User: The target is an EthD domain-containing protein from Pedobacter hartonius.

Target sequence: MIKFSFLIQRLPGMSFQDFVNYHKNKHAPLFTSIPEAEQYVRKYIVTHVIEAEGFPKPAYDAITEIWFESFKDFHKFFATETISKKCILMKAILLT

Starting nanobody, numbered sequentially along the chain: QVQLQESGGGLVQAGGSLRLSCAASGYPVSDLAMGWYRQAPGKEREFVAAILPGDFTVYADSVKGRFTISRDNAKNTVYLQMNSLKPEDTAVYYCAAKFFFFSGRVYWGQGTQVTVSS

Predicted complex (target, then binder):
Amino acid sequence: MIKFSFLIQRLPGMSFQDFVNYHKNKHAPLFTSIPEAEQYVRKYIVTHVIEAEGFPKPAYDAITEIWFESFKDFHKFFATETISKKCILMKAILLT
Amino acid sequence: QVQLQESGGGLVQAGGSLRLSCAASGYPVSDLAMGWYRQAPGKEREFVAAILPGDFTVYADSVKGRFTISRDNAKNTVYLQMNSLKPEDTAVYYCAAKFFFFSGRVYWGQGTQVTVSS
Repeated sequence: MIKFSFLIQRLPGMSFQDFVNYHKNKHAPLFTSIPEAEQYVRKYIVTHVIEAEGFPKPAYDAITEIWFESFKDFHKFFATETISKKCILMKAILLT
Repeated sequence: QVQLQESGGGLVQAGGSLRLSCAASGYPVSDLAMGWYRQAPGKEREFVAAILPGDFTVYADSVKGRFTISRDNAKNTVYLQMNSLKPEDTAVYYCAAKFFFFSGRVYWGQGTQVTVSS
């Protein structure tokens, strides 16, 4: 089993609360409902980052963690021709 | 690479309306976080509105109820309908695109001038 972690920043000037609302209530349910997610994704965790007193300001707003059974399954999910033009460009950004 | 071209700016009287367009190339706008920003002379660029994948919209408080962001996926274009314009809305308006939350880079258009006369 392998894990991929994605560091997420919101649009500049978008409020953190609006970002959390969208990410939690719109994006995460949409992502987990696609057929390819049911086929290949084994675990999906979204963590929203908060400021902590006495620590540096966070560089990112959220961490999304996605588990696959194998690298083959990850490759099938992200690198297939079906995904590469529409979904994989979003996901390929996560690999860079 | 995402490229953005704004149009539809101009001179309009207070209380009037204007529709800005942002034509995108290189990637579908339906999969991007698309936004409008504005910059008045001597001021910092400020957030105006955004439309996110799944048609979720966000507005700055100063424009809520007057401005509407929308998109046409067939034309790969995002719009900003601006109603009840005020002199305070005078600015260069910029279209912005960000790959779906995961990219740190924001792509910017060249801007279009909106001037609201009293």

Expert: All structures and binding effects described here come from computational prediction, not laboratory measurement.

User: Binder F56 in CDR2 touches target Y22 and K26. In CDR3, F100 touches target Y22 and H27, and F101 touches target I8. Would you expect F56Y/F100W/F101L to loosen the hold?

Expert: No, the predicted hold is about the same, and the starting design remains the reference. The new side chains cannot be placed reliably, so their contacts are unknown.

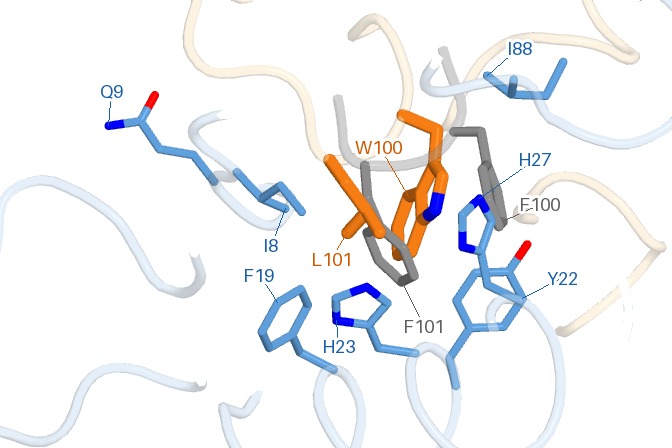
F100W and F101L near target I8, Y22 and H27, with old side chains gray, new ones orange and target residues blue. These views use one predicted model apiece and draw its polar contacts as dashes; some don't hold up in repeat predictions, and the text doesn't count them.

User: Binder Y27 in CDR1 grazes target K85 and L89, while V58 in CDR2 rests on target D18. Does Y27F/V58T compromise recognition?

Expert: No, predicted recognition improves, and this becomes the reference. F27 meets target K91 and L95, while T58 touches target M14 and hydrogen-bonds to D18. Threonine is shaped like valine but offers a hydroxyl to the carboxylate, a plausible benefit, though either substitution could be responsible.

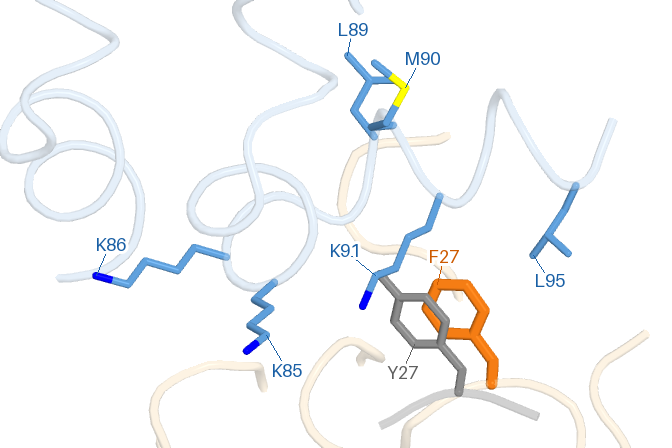
Y27F with target K85, L89, K91 and L95.

User: Binder A33 in CDR1 sits against target L11, and F56 now against target D18 and Y22. Is binding lost with A33S/F56I?

Expert: Yes, predicted binding declines. Isoleucine may cover the target helix less well than a flat ring, but the modelled arrangement is too uncertain to tell.

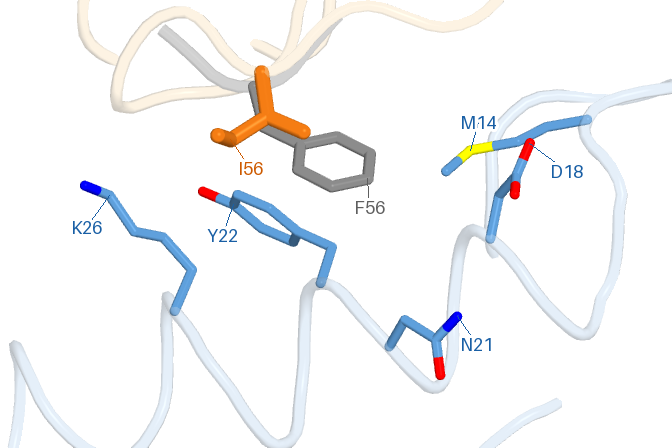
F56I with target D18, N21 and Y22.

User: Binder F100 lies among target F19, Y22, H23 and H27. S103 in CDR3 hydrogen-bonds to the target's L7 backbone and touches Q9, while F56 retains its contacts. Would F56L/F100G/S103A loosen the hold?

Expert: Yes, it loosens in the prediction, with no dependable pose. Two aromatic rings and a hydrogen-bonding hydroxyl disappear together, and any of these losses could matter.

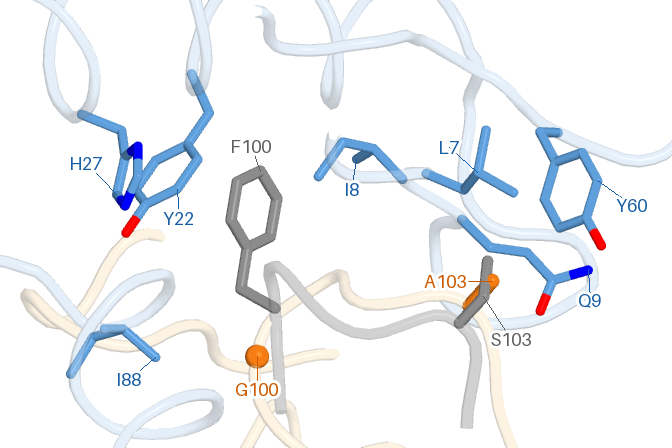
F100G and S103A with target L7, Q9, Y22 and H27.

User: In CDR2, L52 touches target M14 and Y22, the P53 backbone hydrogen-bonds to target Y22, and T58 bonds to target D18. Does L52F/P53N/T58A compromise recognition?

Expert: Yes, predicted recognition suffers severely. No trustworthy pose emerges. Alanine cannot make the threonine's bond, but crowding at 52 or a more flexible loop could also contribute.

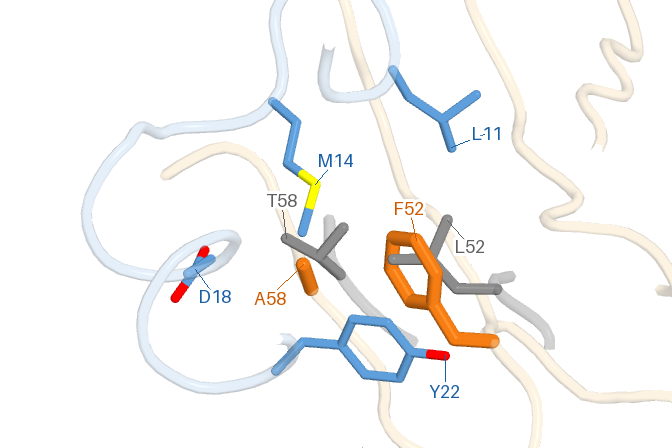
L52F and T58A with target M14, D18 and Y22.

User: Is binding lost with P53L alone, at the proline whose backbone bonds to target Y22?

Expert: Yes, computed binding declines. The pose is unresolved, so contacts offer no explanation. Leucine may suit this spot poorly, which need not mean that proline is essential.

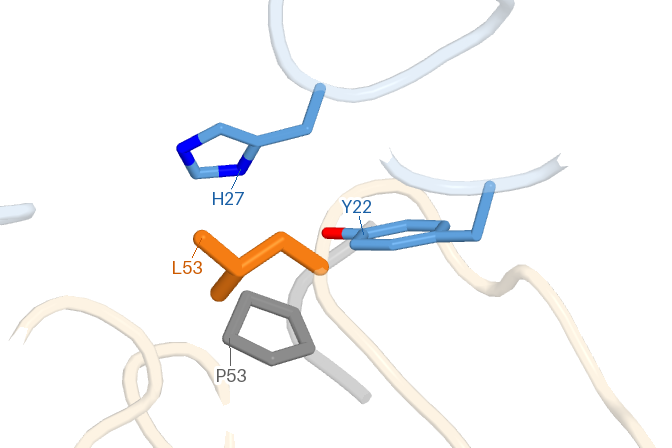
P53L with target Y22 and H27.

User: Binder L52 lies against target M14 and Y22, and F102 in CDR3 against target A92. Would you expect L52M/F102A to loosen the hold?

Expert: No, it is predicted to tighten it, giving a new reference. M52 keeps the same partners, while A102 only brushes target Q9. Binder K98 and G104 gain hydrogen bonds to Q9, although S103 loses its backbone pairing with target L7. Removing the ring may let CDR3 settle differently, or flexible methionine may fit better.

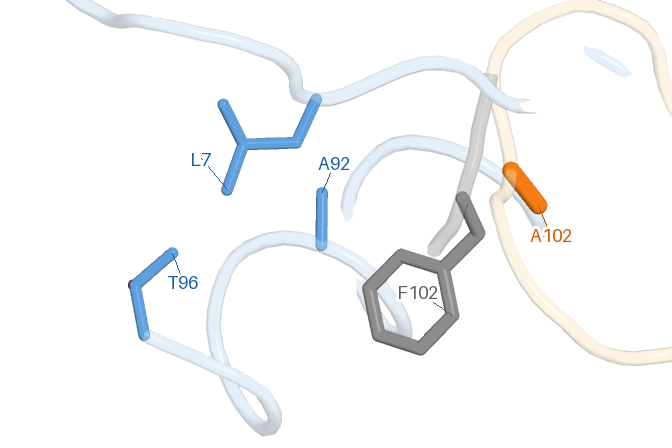
F102A with target L7, A92 and T96.

User: Binder F27 now has no lasting contact, F56 covers target D18, N21 and Y22, and F100 sits in its aromatic cluster. Does F27M/F56S/F100A compromise recognition?

Expert: Yes, predicted recognition is compromised. M27 finds no stable partner, S56 keeps only target Y22, and A100 loses the cluster. Binder F101 leaves target F31 for Y22 and H23, apparently without making up for the missing rings.

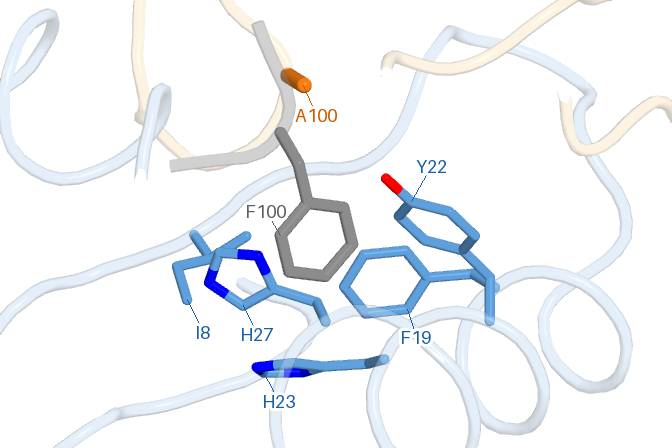
F100A with target F19, Y22, H23 and H27.

User: Binder F101 contacts target H27 and F31. Is binding lost with F101L?

Expert: No, it is preserved in the model, and the reference stays. L101 keeps those partners and adds target I8 and C87. This largely hydrophobic pocket seems not to require a ring.

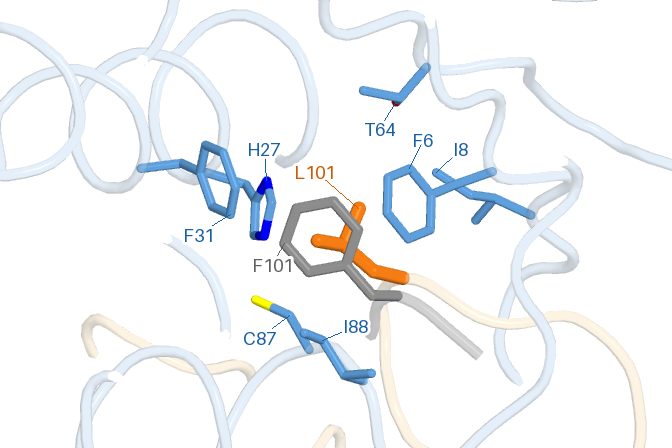
F101L with target I8, H27, F31 and C87.

User: Would F27W, at a binder position with no persistent contact, loosen the hold?

Expert: No, the expected hold is essentially unchanged, so F27 stays. The larger ring reaches target I88, but this peripheral contact appears to add little.

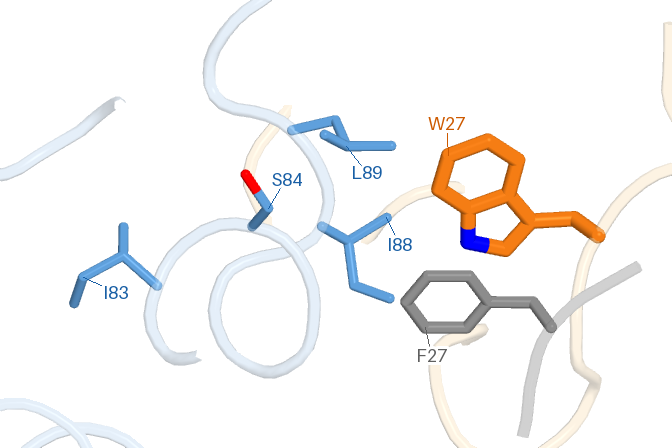
F27W with target S84, I88 and L89.

User: Binder F100 and F101 both touch target H27, with F100 also on F19, Y22 and H23, and F101 on F31. Does F100I/F101Y compromise recognition?

Expert: Yes, modelled recognition worsens. Both new side chains make only glancing contacts, around target I8 and I88, and binder K98 loses its bond to the target's Q9 backbone. Isoleucine may fill the aromatic site poorly, and tyrosine's hydroxyl may be unwelcome in the neighboring pocket.

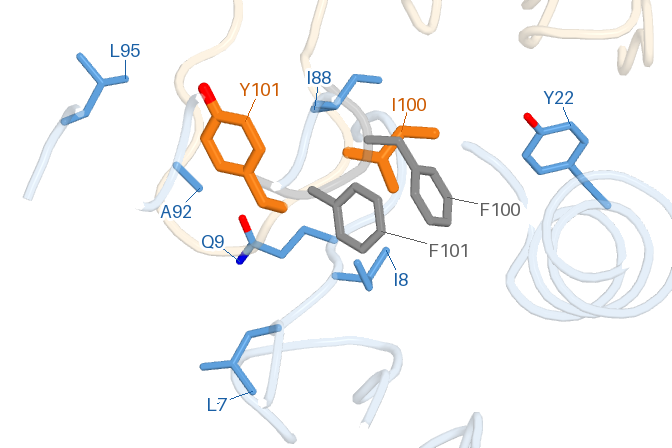
F100I and F101Y near target I8, Y22 and I88, with the old binder overlaid on the new pose.

User: Binder F56 and T58 share target D18, and F101 lies against target H27 and F31. Is binding lost with F56H/T58Y/F101I?

Expert: Yes, predicted binding falls. H56 touches target Y22 and K26, Y58 contacts D18 without a hydrogen bond, and I101 leaves the pocket for target L89. Binder K98 again loses its backbone bond. Since leucine is tolerated at 101, any penalty there probably reflects shape more than lost aromaticity.

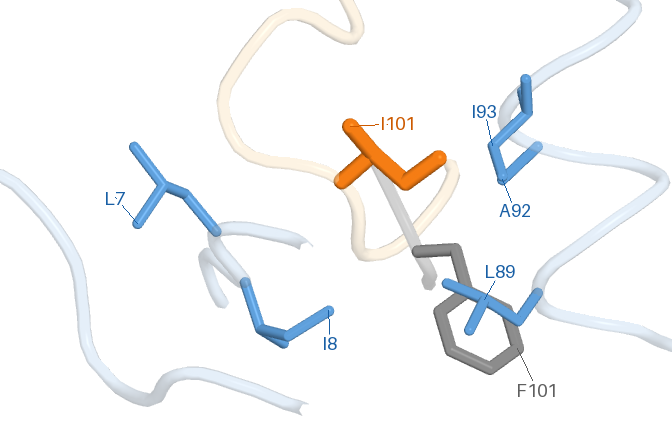
F101I near target L89, A92 and I93, with the old binder overlaid on the new pose.

User: Binder F56 and F100 both lean on target Y22. Would you expect F56Y/F100M to loosen the hold?

Expert: Yes, the computed hold loosens. Y56 hydrogen-bonds to target D18, and M100 touches target I8 and Y22 and pairs with the Q9 backbone. However, target F19, H23 and H27 are no longer its partners, and binder F101 leaves its pocket. Y56 also appears in the neutral F56Y/F100W/F101L design, so losing the ring at 100 is the likelier cause.

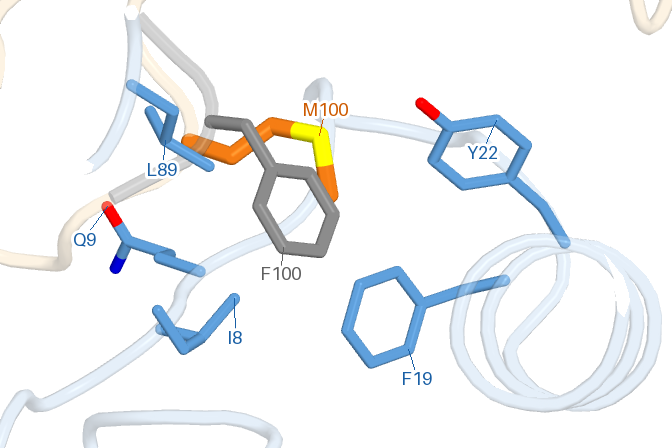
F100M near target I8, Q9 and Y22, with the old binder overlaid on the new pose.

User: Binder A33 touches target L11, and V106 in CDR3 touches target P12. Does A33Y/V106L compromise recognition?

Expert: Yes, predicted recognition is compromised. L106 stays on P12, while Y33 spreads over target R10, L11 and Y22. The binder shifts, and F100 loses target F19 and Y22, suggesting that the added bulk at 33 displaces more valuable packing.

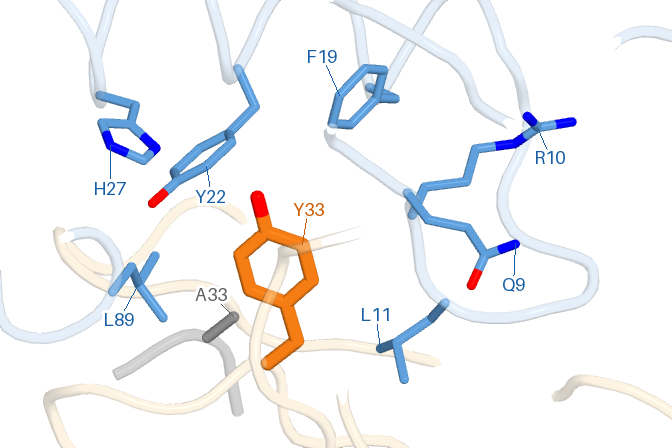
A33Y with target R10, L11 and Y22.

User: Is binding lost with A33D, which puts a charge beside target L11?

Expert: No, predicted binding strengthens, and this becomes the reference. D33 keeps L11 and hydrogen-bonds to target Y22, while binder P53 trades its bond to Y22 for packing. Binder M52 gains target L11, and F101 gains target F6. A short carboxylate seems well placed to accept a bond from the tyrosine hydroxyl without crowding it.

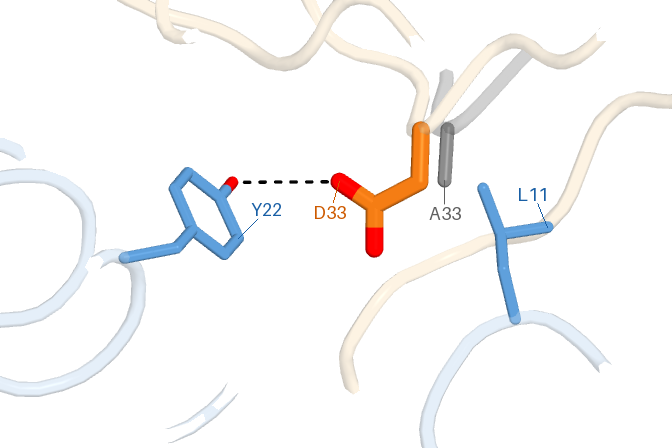
A33D with target L11 and Y22.

User: Binder F101 now nestles among target F6, I8, H27, F31, T64 and C87. S103 bonds to the target's L7 backbone and touches Y60. Would F101I/S103T loosen the hold?

Expert: Yes, it loosens in the model. The binder moves, I101 touches target F6, L89 and I93, T103 loses steady contact, and D33 loses its bond to target Y22. Both new side chains branch next to the backbone, which may distort CDR3.

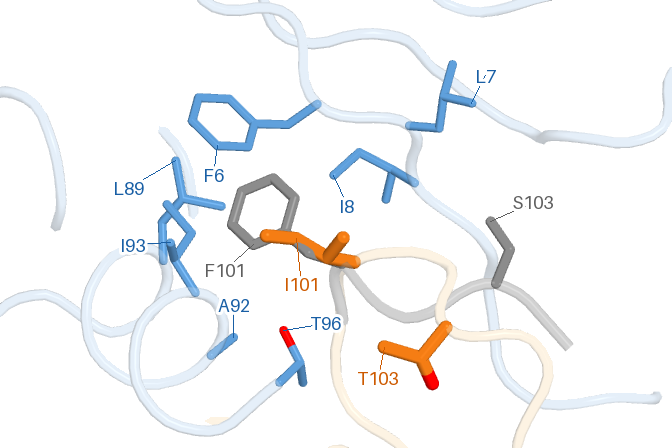
F101I and S103T near target F6, L7, L89 and I93, with the old binder overlaid on the new pose.

User: Binder P53 rests on target Y22. Does P53Y compromise recognition?

Expert: No, predicted recognition is about the same, so the reference stays. Y53 makes a backbone hydrogen bond to Y22 and extends to target H27 and L30, while binder K98 loses target R10. The wider contact brings no clear net gain.

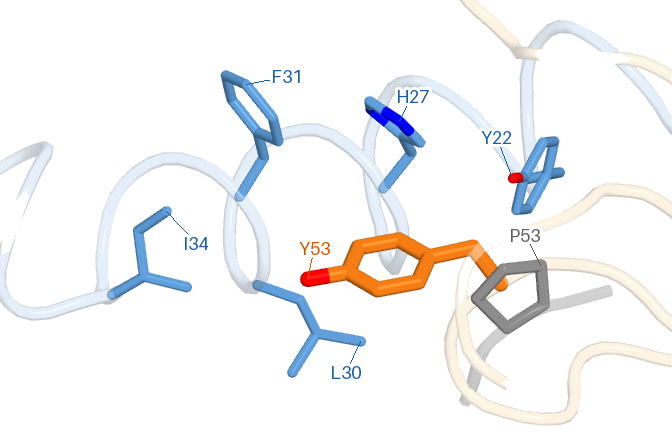
P53Y with target Y22, H27 and L30.

User: In CDR3, K98 bonds to the target's Q9 backbone and lies along Q9, R10 and L11, while R105 has no regular partner. Is binding lost with K98N/R105Q?

Expert: Yes, expected binding declines. N98 retains only target L11, and Q105 skims target K91. Asparagine probably lacks lysine's reach, though the removal of positive charge at either position may also matter.

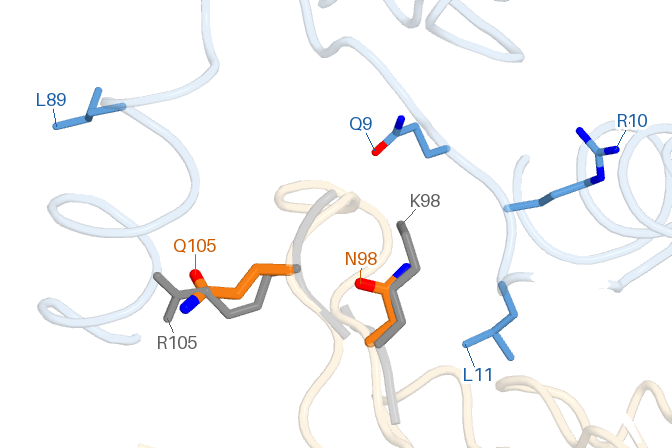
K98N and R105Q with target Q9, R10 and L11.

User: Binder P53 touches target Y22, A102 has no stable contact, and V106 touches target P12. Would you expect P53Y/A102V/V106L to loosen the hold?

Expert: No, it tightens the predicted hold and becomes the reference. Y53 bonds through its backbone to target Y22 and reaches H27, L30 and F31. V102 meets target A92 and I93, L106 stays on P12, and binder F27 gains target I88 and L89. Because P53Y alone is neutral, the gain probably involves the CDR3 substitutions, perhaps valine filling a small hydrophobic patch.

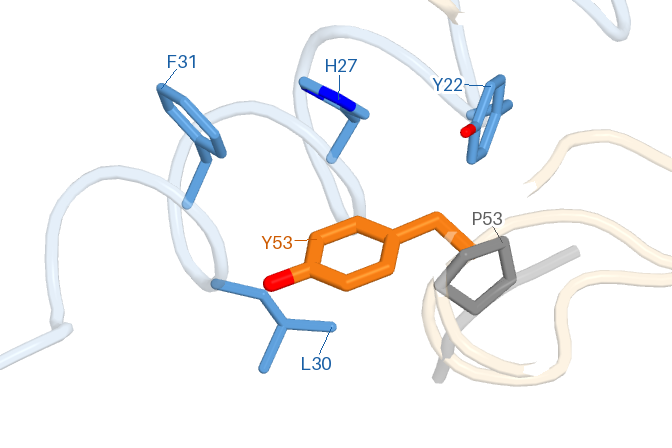
P53Y with target Y22, H27, L30 and F31.

User: Which design is best overall, and what does this target want from a binder?

Expert: The best carries Y27F/A33D/L52M/P53Y/V58T/F102V/V106L relative to the start. It is predicted to bind far better, with a confidently modelled interface.

Final sequence: QVQLQESGGGLVQAGGSLRLSCAASGFPVSDLDMGWYRQAPGKEREFVAAIMYGDFTTYADSVKGRFTISRDNAKNTVYLQMNSLKPEDTAVYYCAAKFFFVSGRLYWGQGTQVTVSS

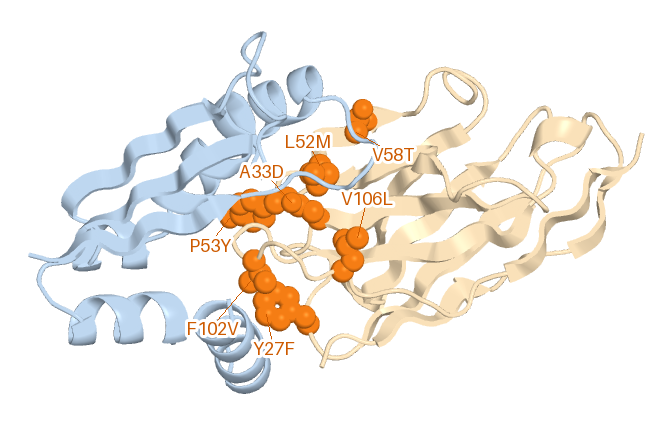
The final complex, with the target pale blue, the binder pale orange and side chains that differ from the start as orange spheres.

The predictions favor a hydrophobic CDR3 core: an aromatic ring at binder 100 against target F19, Y22, H23 and H27, and phenylalanine or leucine at 101 in the pocket by target F31. Beside these, the best design has a compact valine at 102, while K98, S103 and G104 hydrogen-bond along target L7 and Q9.

Target Y22 is the other hub. The predictions favor aspartate at binder 33 to bond with it, surrounded by M52, F56 and proline or tyrosine at 53. Threonine at 58 supplies a hydroxyl for target D18. Framework Y37 and F47, with L106, cover target P12 and G13, while binder position 27 accepts phenylalanine or tryptophan.

They disfavor leucine at 53 and, on evidence from combined substitutions only, nonaromatic residues at 56 or 100, isoleucine or tyrosine at 101, bulk at 33, and replacing T58, K98 or S103. Extra contacts seem to help only when the core packing and its hydrogen bonds stay in place.